User: The target is the UPF0251 protein US69_C0009G0017, from the bacterial candidate phyla: MVRPKKPRIMQGCPQAVFFKPQGIPLRLLEEITILPDEFEAIRLYDVLEYDQKQAAATMNISQPTFARLIQRAHQKVGAALILGKAIKIEQTLE

The starting design is an 83-residue minibinder: MSSRKMEFEVYMEGFEGMSREMRIETMKDLIKVVLLHMGVSKEVIEEMLKEVEKLLKKSPAIVFTVELEEDGSFKLSPRLADQ

In silico complex, binder last:
Amino acid sequence: MVRPKKPRIMQGCPQAVFFKPQGIPLRLLEEITILPDEFEAIRLYDVLEYDQKQAAATMNISQPTFARLIQRAHQKVGAALILGKAIKIEQTLE
Amino acid sequence: MSSRKMEFEVYMEGFEGMSREMRIETMKDLIKVVLLHMGVSKEVIEEMLKEVEKLLKKSPAIVFTVELEEDGSFKLSPRLADQ
Repeated sequence: MVRPKKPRIMQGCPQAVFFKPQGIPLRLLEEITILPDEFEAIRLYDVLEYDQKQAAATMNISQPTFARLIQRAHQKVGAALILGKAIKIEQTLE
Repeated sequence: MSSRKMEFEVYMEGFEGMSREMRIETMKDLIKVVLLHMGVSKEVIEEMLKEVEKLLKKSPAIVFTVELEEDGSFKLSPRLADQ
């Protein structure tokens, strides 16, 4: 893990989007991290309204793998909302 | 009869070197996903996202208020962060 790759160079300019309750500093909130593939799954399915077959094909993964990704992503978003946690979206620039 | 009002902050850290367009799109997508999970209709969300885009061209952070009205509908009010 010493040799830099695309993620290493991107960590030299790390980027994260946060969605959190107003009025509480981030350091006092628990965080739920949505990984890049989880966020892409949400975007394809919820934002672009692809069905699971189209979304899986777009991501070059199997439909069962997509179903697990989207279920996990939805569980994370729901948990953050109910428990008042910060949502952190990690970005991957490729 | 307390206000059924929630306020959220959405912002990006480490956005140096990221295009403004990519930042805005990522933030809009996140806001939409979260609001969909709260049960807000996509028509209401899309209308608010037009205003959100204008605000994000001016600032890397916004705040928005989500109000649950007495009839069960949602009212969304985005604004620039006051901090």

Where do they meet?

Reply: The binder's first strand pairs with the target backbone from Ala16 to Gln22. Its first helix covers a largely hydrophobic surface that includes target Val17, Phe19, Phe39, Ile42, Val77, Leu81 and Ile89, and its second helix reaches target Glu49. All structures and effects here are computed predictions about the interface, not measurements.

User: What does E9I/V34L do?

Reply: It is expected to hurt badly, so the start remains the working design. Binder Ile9 keeps the backbone hydrogen bond to target Lys20 but cannot form glutamate's salt bridge. In the first helix, binder Leu34 still touches target Phe19 but loses Leu81. Either loss could be responsible.

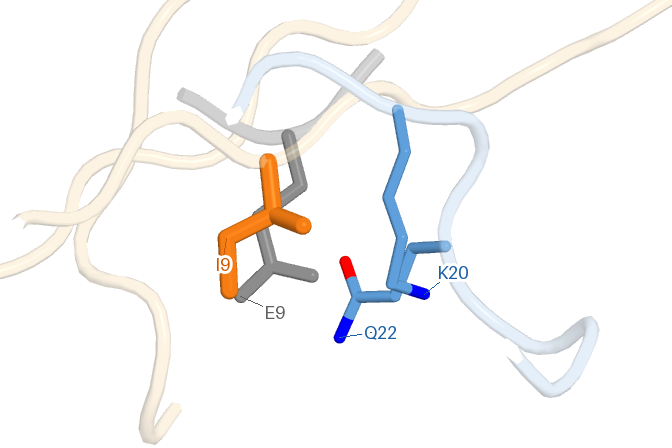
E9I is shown with the old side chain in gray, the new one in orange, and target Lys20 and Gln22 in blue. In every panel, a dashed line is a polar contact in that particular model; the text follows the consensus of the predictions, so the two can differ.

User: And L30K/K32Y, in the first helix?

Reply: This pair is also expected to hurt a great deal. Binder Leu30 rests against target Phe19 and Ile89, whereas lysine leaves Phe19 and lies among Val17, Phe39 and Ile89. A charge in such oily surroundings is probably costly. Binder Tyr32 also loses the old lysine's contact with target Val47.

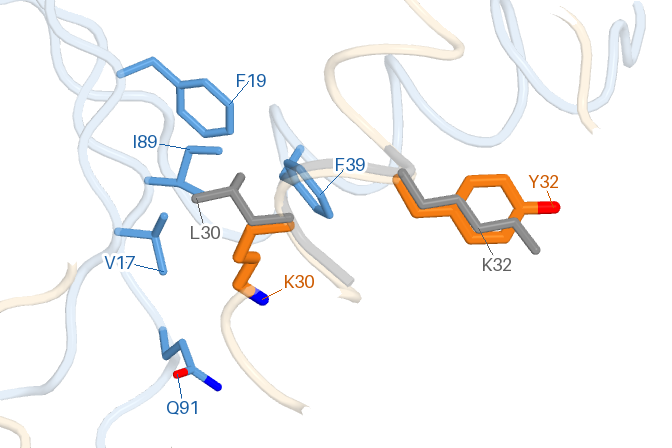
L30K/K32Y is shown near target Val17, Phe19, Phe39 and Ile89, with the old binder overlaid on the new pose.

User: What about M18N/M27Y/K42N/Q83N?

Reply: Little change is expected, and the candidate is set aside. Binder Asn18 gives up most of methionine's contact with target Gln15 and Gln91, and binder Asn42 loses the salt bridge to target Glu49. Binder Tyr27 still meets target Val17, while binder position 83 stays off the interface. The contacts don't explain why the losses cost so little.

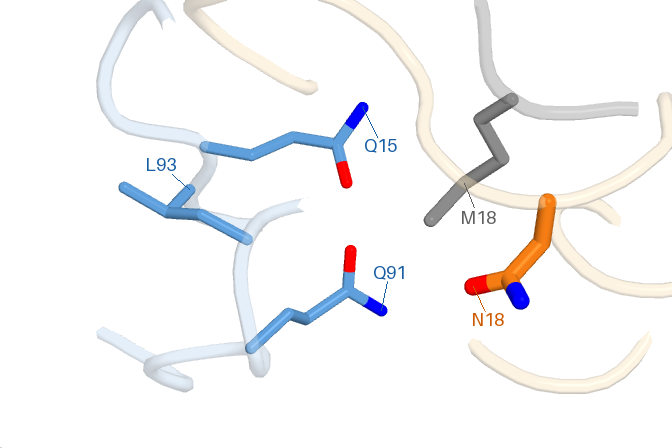
M18N is shown with target Gln15, Gln91 and Leu93.

User: How does E16L/D29M fare?

Reply: It is expected to hurt. Binder Asp29 lies against target Phe39, Arg43 and Val47; methionine keeps only the first two and removes a polar group beside the arginine. In the binder's loop, Leu16 loses glutamate's glancing contact with target Gln15 and may leave a greasy side chain exposed.

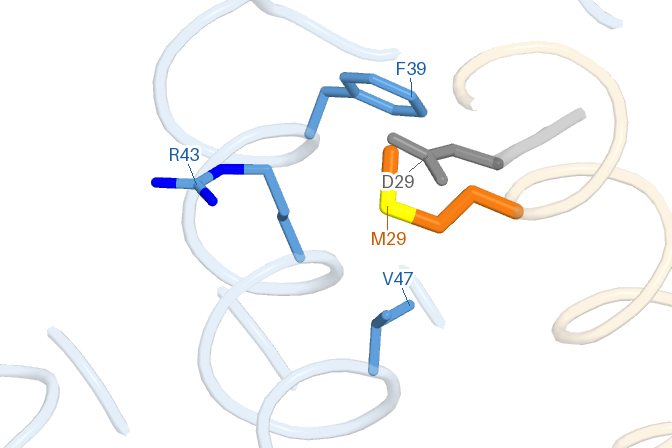
D29M is shown with target Phe39, Arg43 and Val47.

User: What happens with F8L/E9W/E13Y/M18V?

Reply: These substitutions are expected to hurt severely. They replace three binder strand residues that touch target Phe18, Phe19 and Lys20, including the salt-bridging Glu9, plus the loop methionine beside target Gln15. The binder can no longer be placed reliably, so its new contacts are unknown.

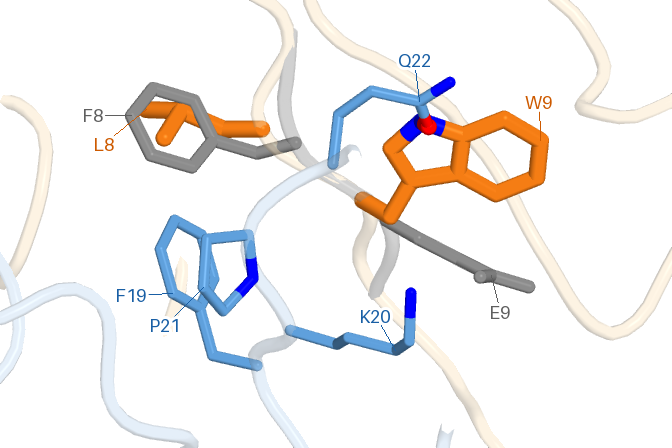
F8L and E9W are shown with target Phe19, Lys20, Pro21 and Gln22.

User: And M22R/D29T?

Reply: This candidate is expected to help, and it becomes the working design. Binder Met22 has no lasting contact, but the long, charged arginine hydrogen-bonds to target Gln91 and forms a salt bridge with Glu94. Binder Thr29 keeps aspartate's contacts with target Phe39, Arg43 and Val47. The new polar links are a plausible reason, though neither substitution is tested alone.

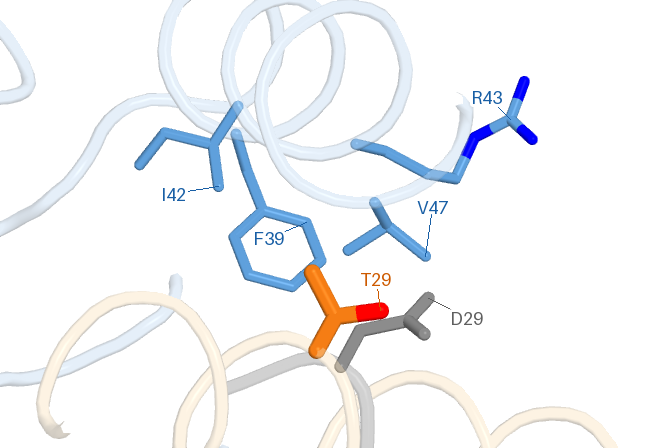
D29T is shown with target Phe39, Ile42, Arg43 and Val47.

User: What does M12V/F15E/K32F/K42R do?

Reply: It is expected to help, and all four carry forward. In the binder's loop, Phe15 only grazes the target, whereas Glu15 makes backbone hydrogen bonds with target Cys13 and Gln15, extending the pairing beyond the strand. Binder Val12 touches target Val17 as well as Gln15, and binder Phe32 keeps target Val47. Binder Arg42 retains the salt bridge to target Glu49 and adds a hydrogen bond to the backbone of Asp46. Together these gains seem to outweigh the loss of binder Arg22's salt bridge.

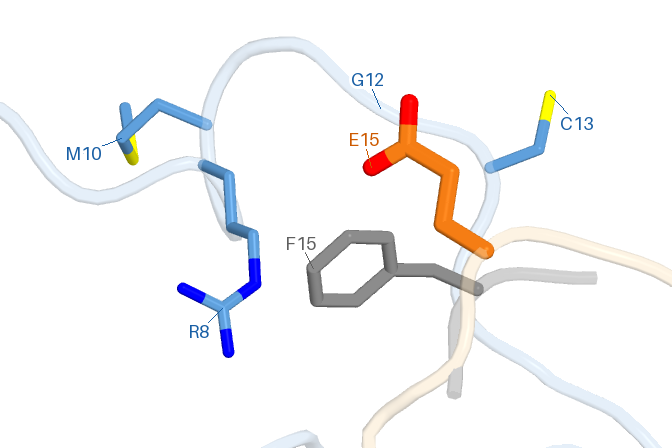
F15E is shown with target Arg8, Met10, Gly12 and Cys13.

User: How about E7D/E13D/L30V/F32Y?

Reply: The expected effect is neutral, so the working design stands. Binder Asp7 and Asp13 keep their bonds to target Gln22 and Ala16, which run through the backbone and need no long side chain. Binder Tyr32 touches target Val47 as phenylalanine does. Binder Val30 keeps target Ile89 but loses Phe19 and Ile87, suggesting that a smaller hydrophobic residue is tolerable there.

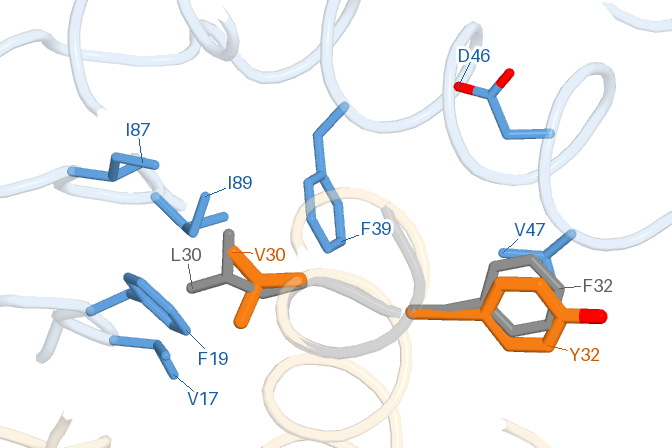
L30V and F32Y are shown with target Phe19, Val47, Ile87 and Ile89.

User: What comes of E7F/F8T?

Reply: The pair is expected to hurt. Binder position 7 loses its backbone bond to target Gln22, and position 8 no longer rests on target Phe19 and Pro21. The strand pairing slips by two residues: binder Glu9 now bonds with target Gln22, giving up its salt bridge, and binder Tyr11 bonds with target Lys20. The ring of binder Phe8 may help hold the register.

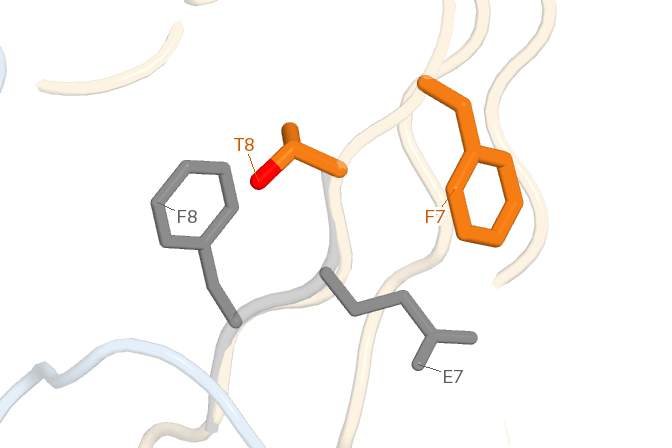
E7F/F8T is shown with the old binder overlaid on the new pose and no target residue near enough to draw.

User: And R22T/L30W?

Reply: This one is expected to hurt greatly. Binder Trp30 keeps leucine's contacts with target Phe19, Ile87 and Ile89 and adds Ile34, Phe39, Ile42 and Val77. However, binder Val12 loses target Val17 and binder Thr26 loses target Ile89, as though the large ring wedges the surfaces apart. Binder Thr22 also lacks arginine's hydrogen bonds to target Gln91 and Thr92.

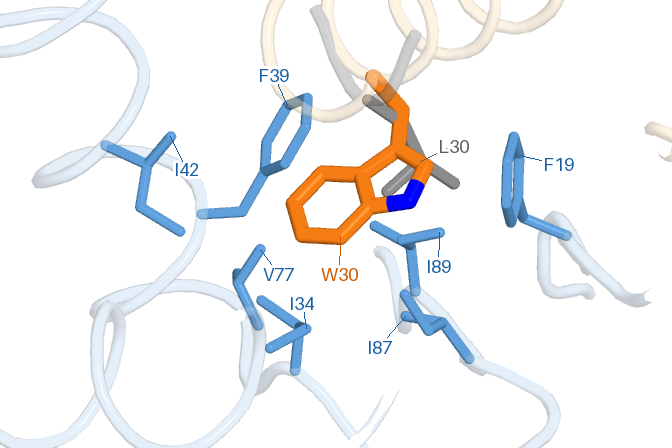
L30W is shown among target Phe19, Ile34, Phe39, Ile42, Val77, Ile87 and Ile89.

User: What about R22T/V33I?

Reply: No real difference is expected, and it is not adopted. Binder Thr22 again loses the hydrogen bonds, while binder Ile33 reaches beyond valine's partner, target Ile42, to Asp46 and Val77. Unless that extra contact masks a loss, binder Arg22 is dispensable, which points to tryptophan as the previous candidate's main problem.

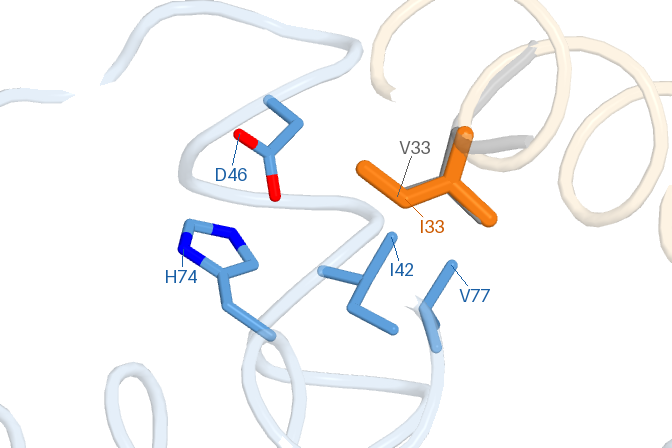
V33I is shown with target Ile42, Asp46, His74 and Val77.

User: How does R22K/R23E/T26I/L30F do?

Reply: It is expected to hurt. Binder Phe30 touches more of the pocket than leucine, adding target Ile34, Phe39 and Val77, but binder Val12 again loses target Val17, and binder Glu15 loses its bond to target Gln15. Binder Lys22 lacks arginine's hydrogen bonds, Glu23 gains one to target Gln15, and binder Ile26 trades target Ile89 for Gln91. Crowding at binder position 30 is one possible cause.

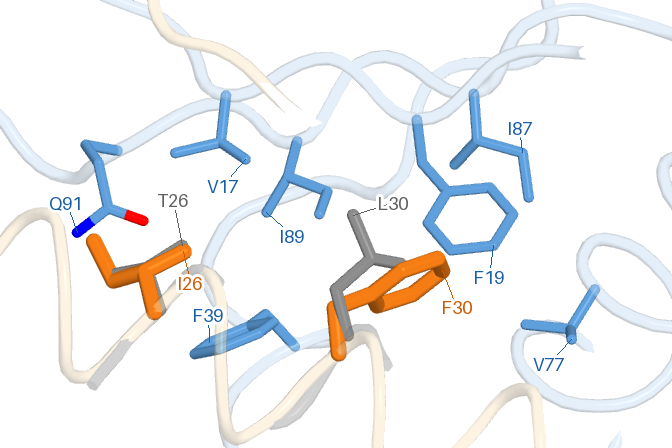
L30F and T26I are shown with target Val17, Phe19, Phe39, Val77, Ile89 and Gln91.

User: And Y11F/E69F?

Reply: These are expected to help, and both join the working design. Binder Phe11 keeps tyrosine's backbone bond to target Phe18 and its contacts with Phe18 and Lys20, and now also meets target Leu26. Dropping the hydroxyl may suit that nonpolar neighbor. Binder position 69 has no stable contact before or after, though an indirect contribution is possible.

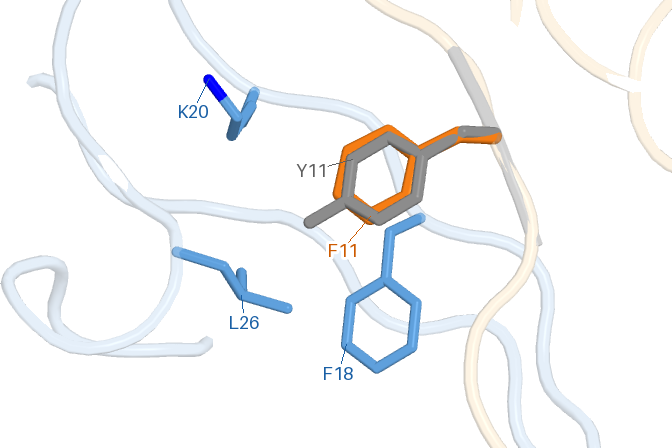
Y11F is shown with target Phe18, Lys20 and Leu26.

User: What does E15F/H37T do?

Reply: It is expected to leave things much as they are, so it is not kept. Binder Phe15 retains the backbone bond to target Cys13 but loses the bond to Gln15 and the contact with Gly12. Binder Thr37 gives up target His74, keeps Val77 and gains Leu81, which may offset the lost hydrogen bonds.

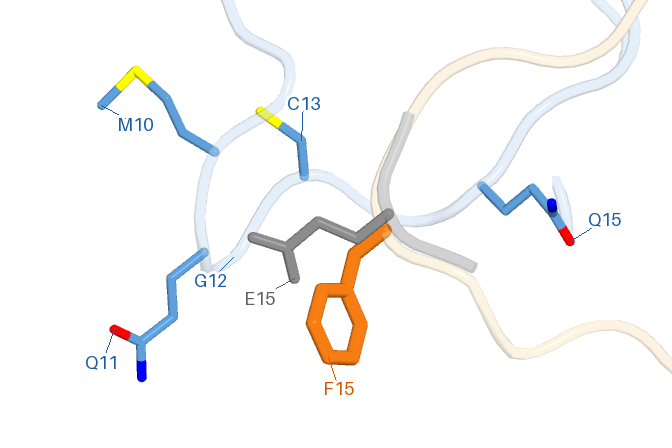
E15F is shown with target Gly12, Cys13 and Gln15.

User: How about E13K/E16R/L30F/R42F?

Reply: The combination is expected to hurt. Binder Phe30 adds target Val77, and once more a ring here coincides with binder Val12 losing target Val17. Binder Phe42 still touches target Glu49 but cannot make arginine's salt bridge or its hydrogen bonds to the backbone of target Asp46 and Val47. Either substitution could be to blame. Binder Lys13 preserves the strand pairing, and Arg16 gains backbone bonds to target Cys13 and Gln15 as binder Glu15 loses the latter.

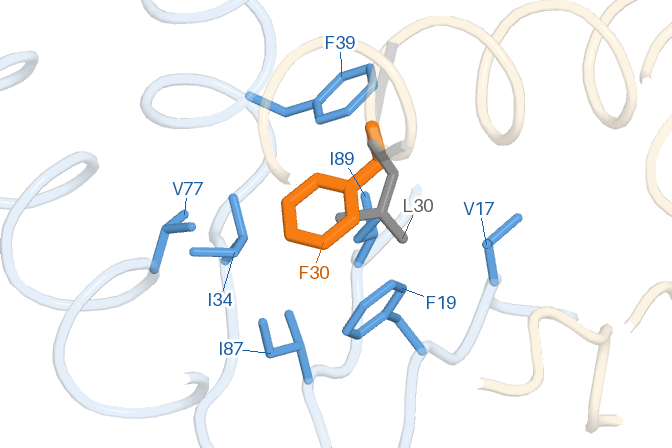
L30F is shown with target Val17, Phe19, Phe39, Val77, Ile87 and Ile89.

User: And F8Y/E13Q?

Reply: It is expected neither to help nor to hurt, and the working design stays. Binder Tyr8 lies on target Phe19 and Pro21 as phenylalanine does. Binder Gln13 keeps the backbone bond to target Ala16 and the contact with Phe18, so the negative charge appears unnecessary.

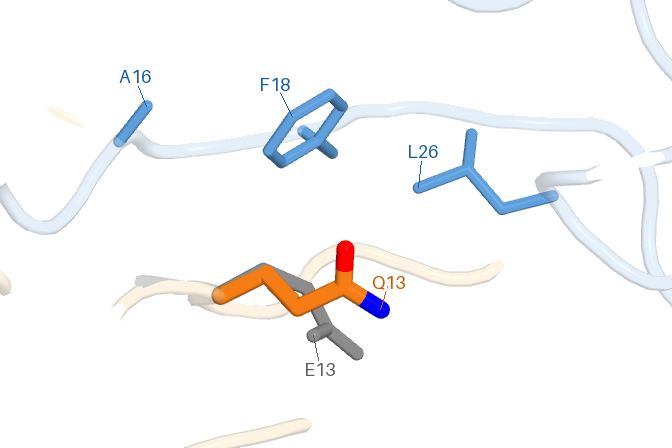
E13Q is shown with target Ala16, Phe18 and Leu26.

User: What happens with V12L/L36A?

Reply: The expected result is about even, so neither carries forward. Binder Leu12 adds target Ala16 to valine's contacts with Gln15 and Val17, while the short binder Ala36 no longer reaches target Asp46. Binder Phe32 picks up that contact, and the gains and losses may simply cancel.

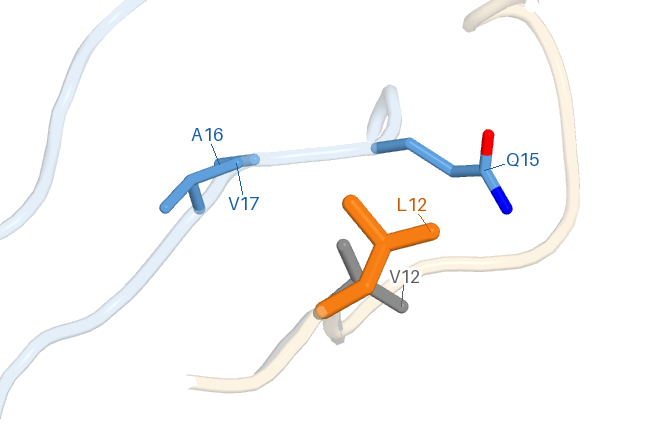
V12L is shown with target Gln15, Ala16 and Val17.

User: What about E7N/V33M?

Reply: No appreciable change is expected, and the working design is retained. Binder Asn7 keeps the backbone bond to target Gln22. Binder Met33 reaches target Val77 as well as Ile42, while binder Leu30 loses target Ile87. As with isoleucine, a larger hydrophobic residue seems to fit without clear benefit.

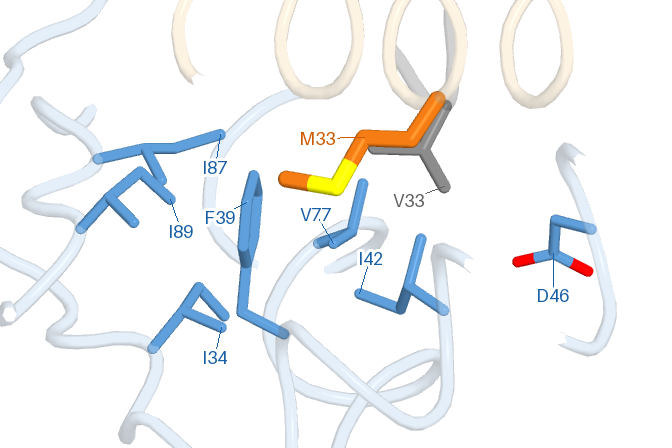
V33M is shown with target Ile42, Val77 and Ile87.

User: Which design comes out best overall?

Reply: The one carrying Y11F/M12V/F15E/M22R/D29T/K32F/K42R/E69F, which together are expected to help greatly relative to the start. Its interface is predicted with confidence, and its sequence is: MSSRKMEFEVFVEGEEGMSRERRIETMKTLIFVVLLHMGVSREVIEEMLKEVEKLLKKSPAIVFTVELFEDGSFKLSPRLADQ

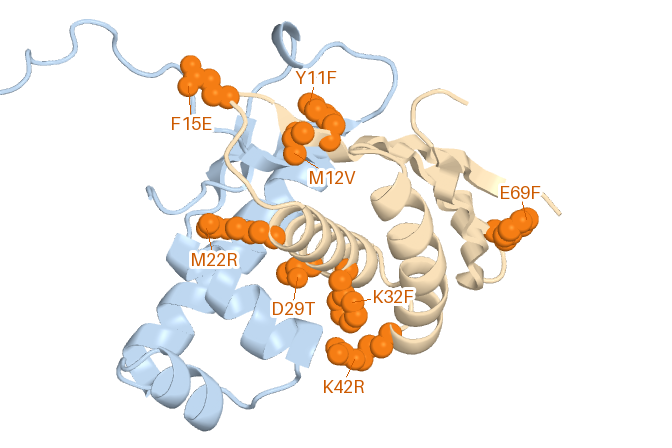
The final complex is shown with the target in pale blue, the binder in pale orange, and side chains that differ from the start as orange spheres.

User: What does this target want from a binder?

Reply: The predictions favor a strand, binder positions 7 to 13, held in register along target Ala16 to Gln22. It does best with an aromatic ring at binder position 8, glutamate at 9 facing target Lys20, and phenylalanine at 11 reaching target Leu26. Binder positions 7 and 13 bond through the backbone and accept several polar side chains, and the loop at 15 can extend the pairing.

On the first helix, they favor a modest aliphatic residue such as leucine at binder position 30, facing target Phe19, Phe39, Ile87 and Ile89, with hydrophobic support at binder positions 33 and 34 and a small polar residue at 29. Arginines at binder positions 22 and 42 add polar links at the edges, though each position loses those links in one candidate without evident cost.

The predictions disfavor a charge or bulky ring at binder position 30, a hydrophobic replacement for binder Glu9, and changes that shift the strand. Because every candidate combines substitutions, these preferences remain inferences.